# Mutating a nanobody against a Halorussus output domain

The target is a halobacterial output domain-containing protein from Halorussus.

Target sequence: MSEKQQPPRSKSLLTHELEADQTPSEGVVAAVSAASESDPADIEPLAEAIDPDAVDALFADHYDGTPRGTGYVQFAYAGYDVVVSGDGLVSLLGDG

Starting nanobody, numbered sequentially along the chain: EVQLVESGGGLVQAGGSLRLSCVASGILTDSNRLAWYRQPPGNERDWVATIAKNVTAFADSVKGRFTVSRDNAKNTLYLQMNSLEPEDTATYYCWDKNREIWGQGTLVTVSS

All structures and binding changes here are computed, not measured in the lab.

## Arg33Phe and Ala52Pro

Do these mutations make the association less stable?

Prediction: Yes, far less stable.

In the starting design, Arg33 rests against the target's helical Leu58, and Ala52 grazes target Ala54. The variant has no reliable pose. Proline may distort the binder's CDR2 loop, but either mutation could be responsible.

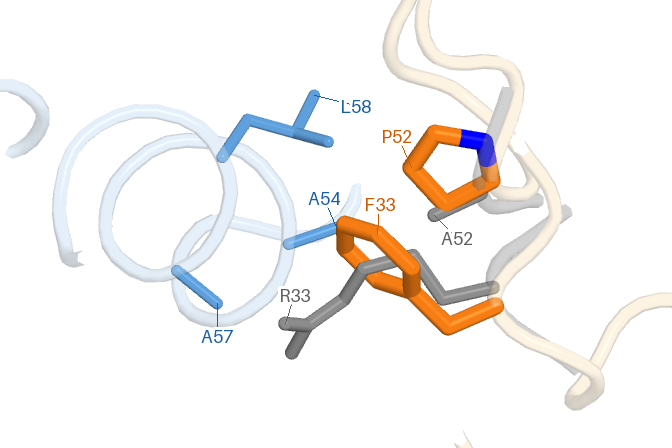
Arg33Phe and Ala52Pro overlaid on the earlier pose near target Ala54, Ala57 and Leu58, with old side chains gray, new ones orange and target residues blue. These views use one predicted model apiece and draw its polar contacts as dashes; only those that persist from model to model count as bonds in the text.

## Phe58Tyr and Asn98Asp

Weaker or stronger: the binder with this pair?

Prediction: Weaker.

Binder Phe58 lies against the target's strand residue Tyr72, and their backbones share a hydrogen bond. Asn98, in CDR3, has no lasting contact. The variant's placement is uncertain, so the effects of the added hydroxyl and charge stay unclear.

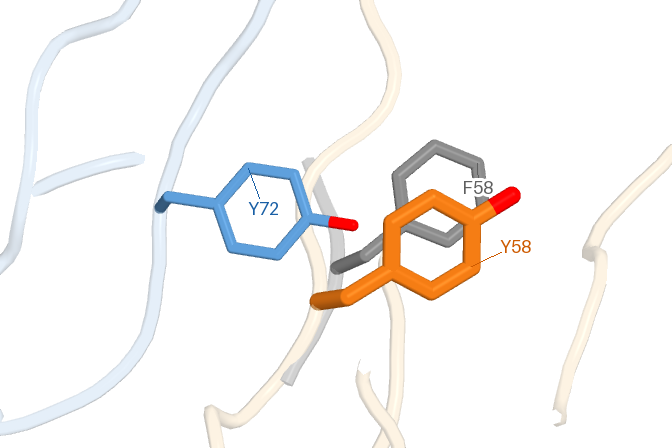
Phe58Tyr beside target Tyr72.

## Thr50His and Lys53Trp

Would these leave the nanobody binding any differently from the incumbent?

Prediction: Yes, more weakly.

In CDR2, Thr50 touches target Leu58 and Lys53 forms a salt bridge with target Asp51. Tryptophan cannot supply that charge, a plausible cost, though no trustworthy pose emerges to check it.

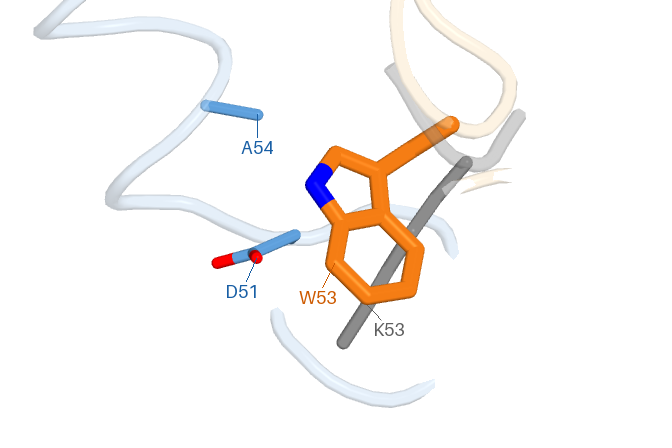
Lys53Trp near target Asp51 and Ala54.

## Ala57Thr and Phe58Tyr

Should this combination be avoided?

Prediction: Yes, binding drops sharply.

Binder Ala57 nestles against target Leu58 and Val73, where a branched, polar threonine might fit poorly. The variant cannot be placed with confidence, and Phe58Tyr may share the blame. The starting design remains the incumbent.

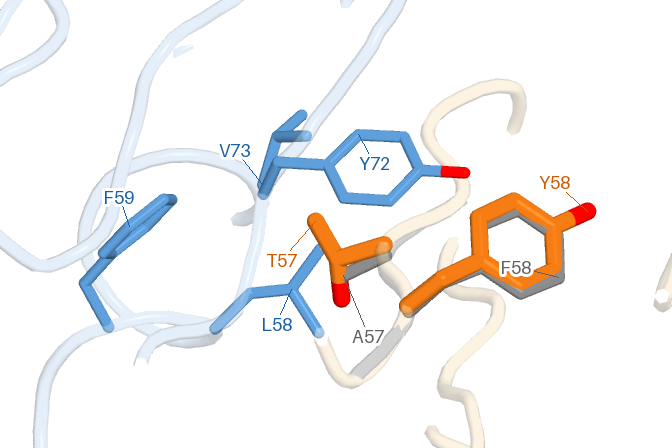
Ala57Thr and Phe58Tyr overlaid on the earlier pose near target Leu58, Phe59, Tyr72 and Val73.

## Thr56Ala and Trp95Met

How does binding shift, if at all, with this variant?

Prediction: It shifts upward.

Binder Thr56 skims target Leu58, Tyr72, Val73 and Gln74; alanine skims all but Gln74. Neither residue at binder position 95 makes steady contact.

Elsewhere, binder Trp47 trades target His62 for Gly71, and binder Gly64 gains a backbone hydrogen bond to target Tyr72. Binder Arg33 and Asn54 lose their contacts with target Leu58 and Ala49, respectively. The benefit may therefore come from a resettled interface. Both mutations carry forward.

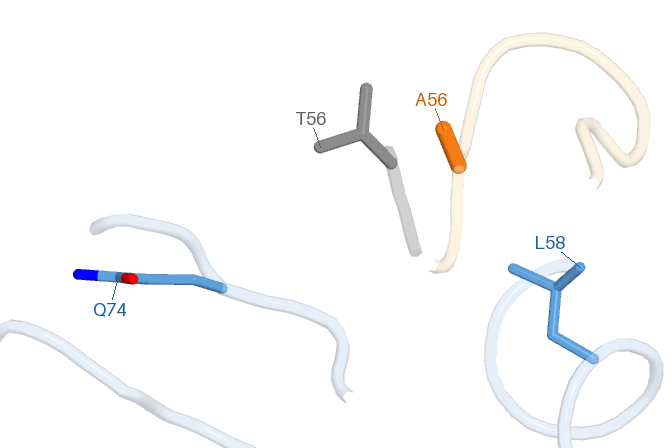
Thr56Ala near target Leu58 and Gln74.

## Ala52Leu and Phe58His

Does this variant show enhanced affinity over the incumbent?

Prediction: Yes, enhanced.

In the incumbent, Ala52 leans on target Leu58. Leucine also reaches target Ala54, plausibly covering more of the helix's nonpolar face. His58 preserves phenylalanine's packing and backbone bond with target Tyr72, although binder Gly64 loses its bond there. The pair joins the incumbent, with the credit undivided.

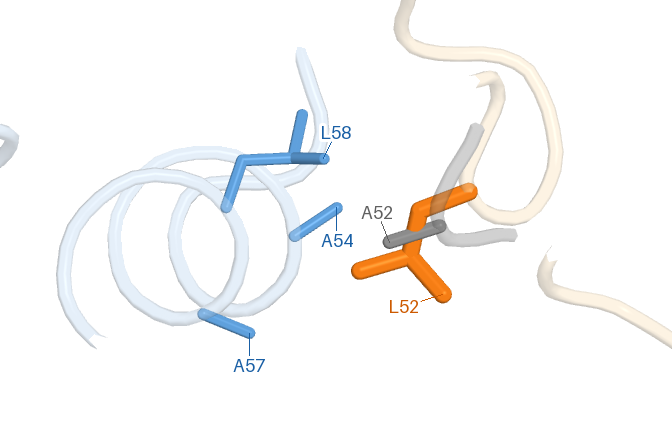
Ala52Leu beside target Ala54, Ala57 and Leu58.

## Leu52Phe and Val55Ile

Is the complex less stable with these two?

Prediction: Yes, much less stable.

Phe52 extends leucine's reach to target Ala57. Binder Val55 fits among target Ile50, Ala54, Val55 and Leu58; isoleucine loses target Val55 and picks up Asp51. The larger residues may sit less snugly despite touching new neighbors.

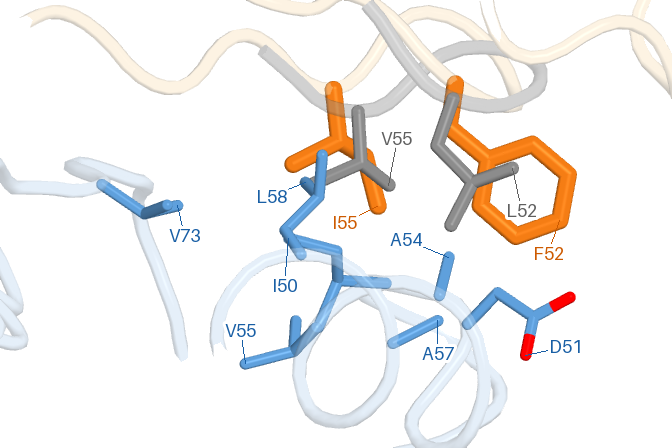
Val55Ile and Leu52Phe among target Ile50, Asp51, Ala54, Val55, Ala57 and Leu58.

## Ala59Ile

Weaker or stronger: the binder with Ala59Ile?

Prediction: Stronger.

Both side chains at this CDR2 position only brush target Gly71 and Tyr72. Binder Trp47 loses target Thr66, and binder Lys97 loses target Asp64, so the contacts do not explain the gain. Ile59 is kept.

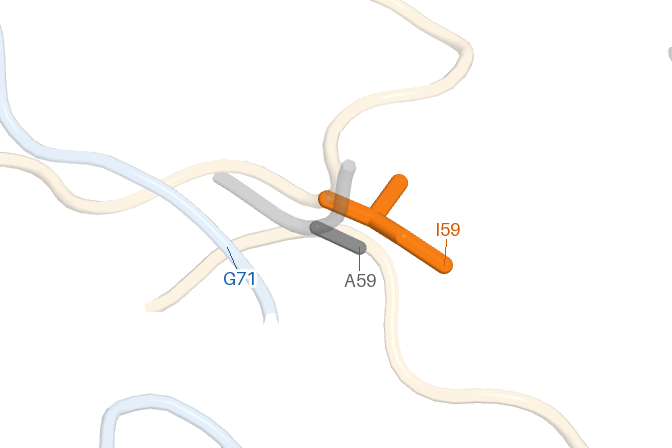
Ala59Ile near target Gly71.

## Lys53Gly and Ala56Thr

Would this pair change how the incumbent binds?

Prediction: Yes, it binds more weakly.

Glycine gives up the salt bridge to target Asp51, while Thr56 restores a glancing touch on target Gln74. New hydrogen bonds to the backbone of target Asp64 and Thr70 apparently fail to compensate. The missing charge is a likely, though unisolated, cause.

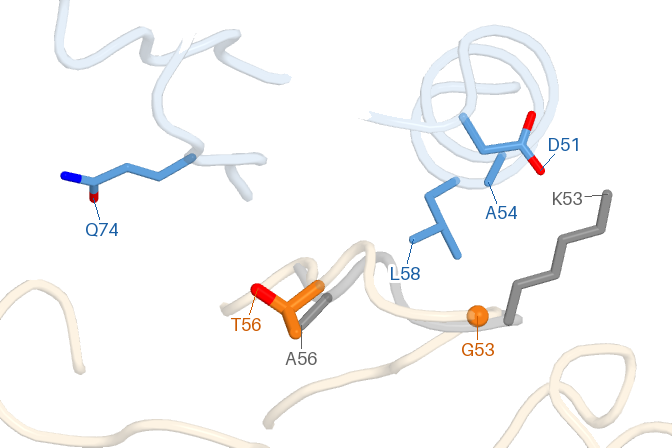
Ala56Thr and Lys53Gly near target Asp51, Ala54, Leu58 and Gln74.

## Leu52Ile and Val55Ile

Are these two isoleucines best avoided?

Prediction: Yes, binding falls steeply.

Ile52 adds target Ala57 to leucine's contacts, and Ile55 again loses target Val55. Both designs carrying Ile55 fare very poorly, suggesting that its extra carbon fits badly, though each also changes position 52.

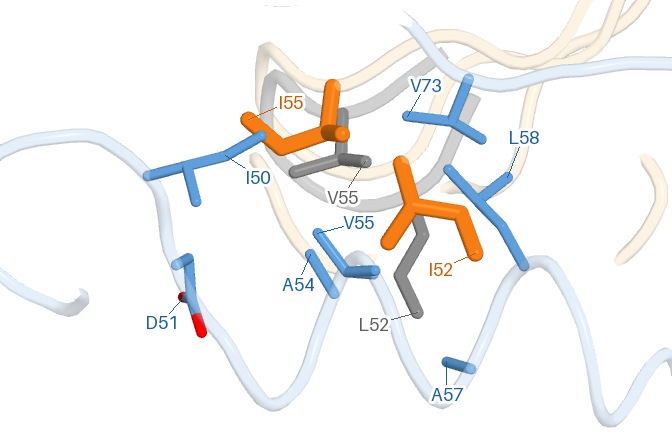
Val55Ile and Leu52Ile among target Ile50, Asp51, Ala54, Val55, Ala57 and Leu58.

## Arg33Pro and Leu52Tyr

Which way, if any, does binding move with these mutations?

Prediction: It moves downward.

In the incumbent, CDR1's Arg33 forms a salt bridge with target Asp61 and a hydrogen bond to the backbone of target Ala57. Proline makes neither, resting on target Tyr63 instead. Tyr52 adds packing on target Ala57, probably a poor exchange for those polar anchors.

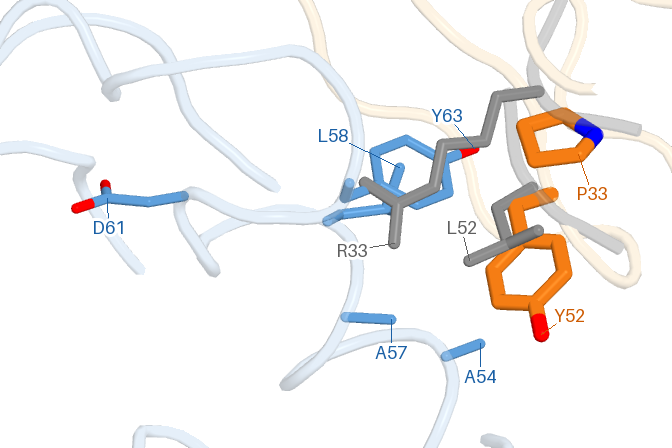
Leu52Tyr and Arg33Pro near target Ala54, Ala57, Leu58, Asp61 and Tyr63.

## Val55Thr and Ala57Lys

Does this variant have higher affinity than the incumbent?

Prediction: No, greatly diminished.

Threonine puts a hydroxyl where binder Val55 meets a nonpolar patch. Lysine puts a long, charged chain where binder Ala57 now touches target Tyr63. Either could be disruptive, but the model finds no dependable pose.

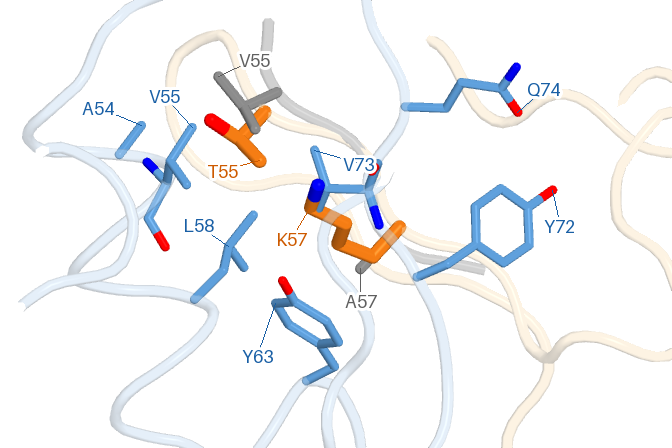
Val55Thr and Ala57Lys overlaid on the earlier pose near target Ala54, Val55, Leu58, Tyr63 and Val73.

## Leu52Arg and His58Gln

Do these changes destabilize the association?

Prediction: Yes, severely.

Arginine brings charge to leucine's spot on target Ala54 and Leu58, and glutamine removes the ring lying against target Tyr72. Both could cost packing, though the variant's position is too uncertain to tell.

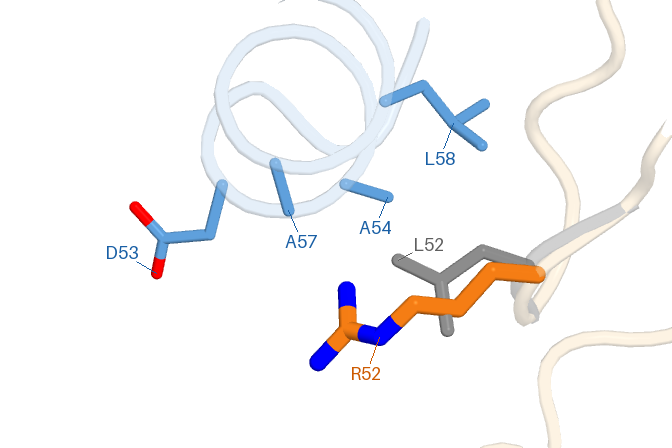
Leu52Arg overlaid on the earlier pose near target Asp53, Ala54, Ala57 and Leu58.

## Leu52Phe and Val55Met

Stronger or weaker with this pairing?

Prediction: Weaker.

Phe52 again reaches target Ala57. Met55 keeps target Ile50, Ala54 and Val55 but swaps Leu58 for Phe75. The decline is milder than with Phe52 and Ile55, perhaps because flexible methionine adapts better than branched isoleucine.

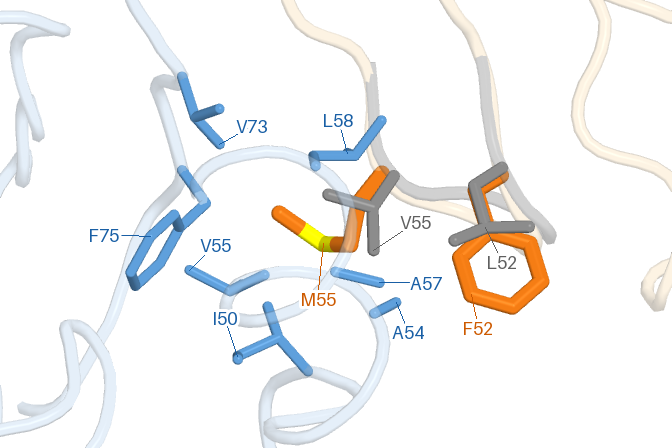
Val55Met and Leu52Phe among target Ile50, Ala54, Val55, Ala57, Leu58 and Phe75.

## Leu52Ile and Lys53Phe

Would this variant bind any differently from the incumbent?

Prediction: Yes, far more weakly.

Ile52 adds target Ala57, but Phe53 scarcely meets target Asp51, and binder Arg33 loses its salt bridge to target Asp61. Losing both charge pairs plausibly outweighs the extra packing.

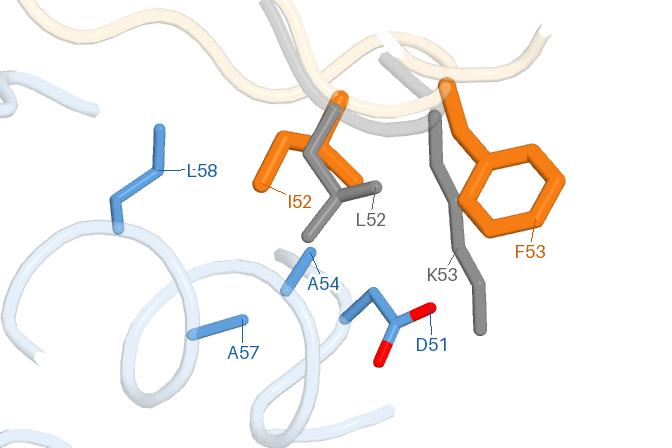
Leu52Ile and Lys53Phe near target Asp51, Ala54, Ala57 and Leu58.

## Leu52Tyr and Ala56Val

Should these mutations be avoided?

Prediction: Yes, binding drops.

Tyr52 touches target Ala57 as well as Ala54 and Leu58. Val56, like alanine, only skims target Leu58, Tyr72 and Val73. No contact loss accounts for the decline, but every design reaching target Ala57 from position 52 has trailed the incumbent.

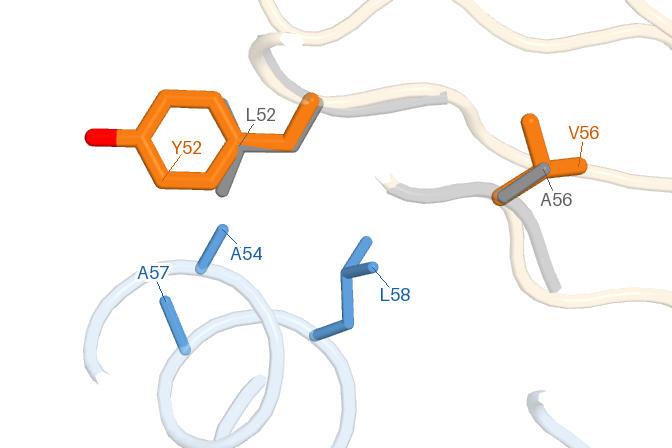
Leu52Tyr and Ala56Val near target Ala54, Ala57 and Leu58.

## Met95Trp

How does binding shift, if at all, when the original tryptophan returns?

Prediction: It shifts downward.

Neither side chain at this CDR3 position steadily touches the target. With tryptophan, binder Trp47, Lys53 and Asn54 gain contacts, but Arg33 loses its salt bridge to target Asp61. This lone change favors methionine, possibly through an indirect effect on Arg33.

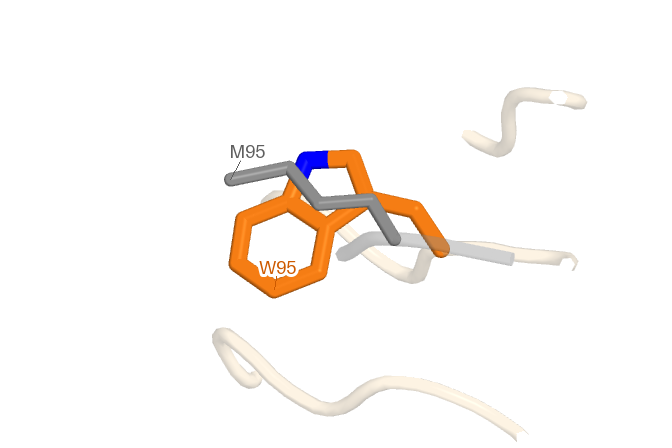
Met95Trp, with no target residue close enough to be drawn.

## The overall best design

The best design carries Ala52Leu, Thr56Ala, Phe58His, Ala59Ile and Trp95Met. It is predicted to bind far better than the start, with a confidently modelled interface.

Final sequence: EVQLVESGGGLVQAGGSLRLSCVASGILTDSNRLAWYRQPPGNERDWVATILKNVAAHIDSVKGRFTVSRDNAKNTLYLQMNSLEPEDTATYYCMDKNREIWGQGTLVTVSS

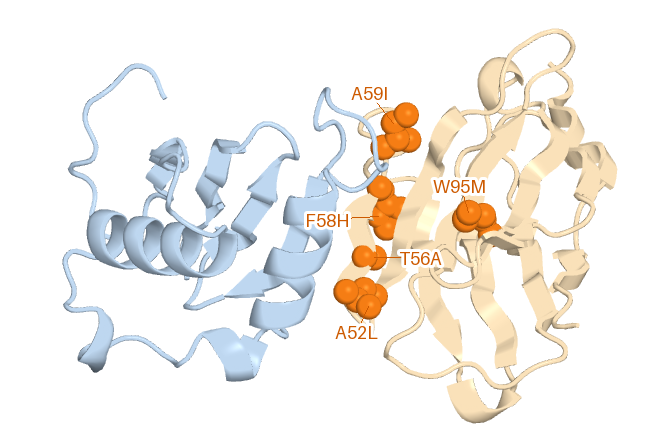
The whole final complex, with the target pale blue, the binder pale orange and side chains that differ from the start as orange spheres.

## What this target wants

The predictions favor moderately sized nonpolar side chains, binder Leu52 and Val55, against the target helix around Ala54 and Leu58. They also favor positive charges nearby: binder Lys53 for target Asp51, and Arg33 for target Asp61.

Binder His58 supplies a ring and a backbone bond to target Tyr72, while Trp47, Thr50, Ala57 and Lys97 engage the target loop at Tyr63. Binder positions 56 and 57 seem best left small. Ile59 and Met95 each improve predicted binding with little or no direct contact.

The predictions discourage removing either salt bridge, putting proline, aromatics, isoleucine or arginine at binder position 52, and making position 55 larger or polar. Those warnings come from paired mutations, so blame for any one residue remains tentative.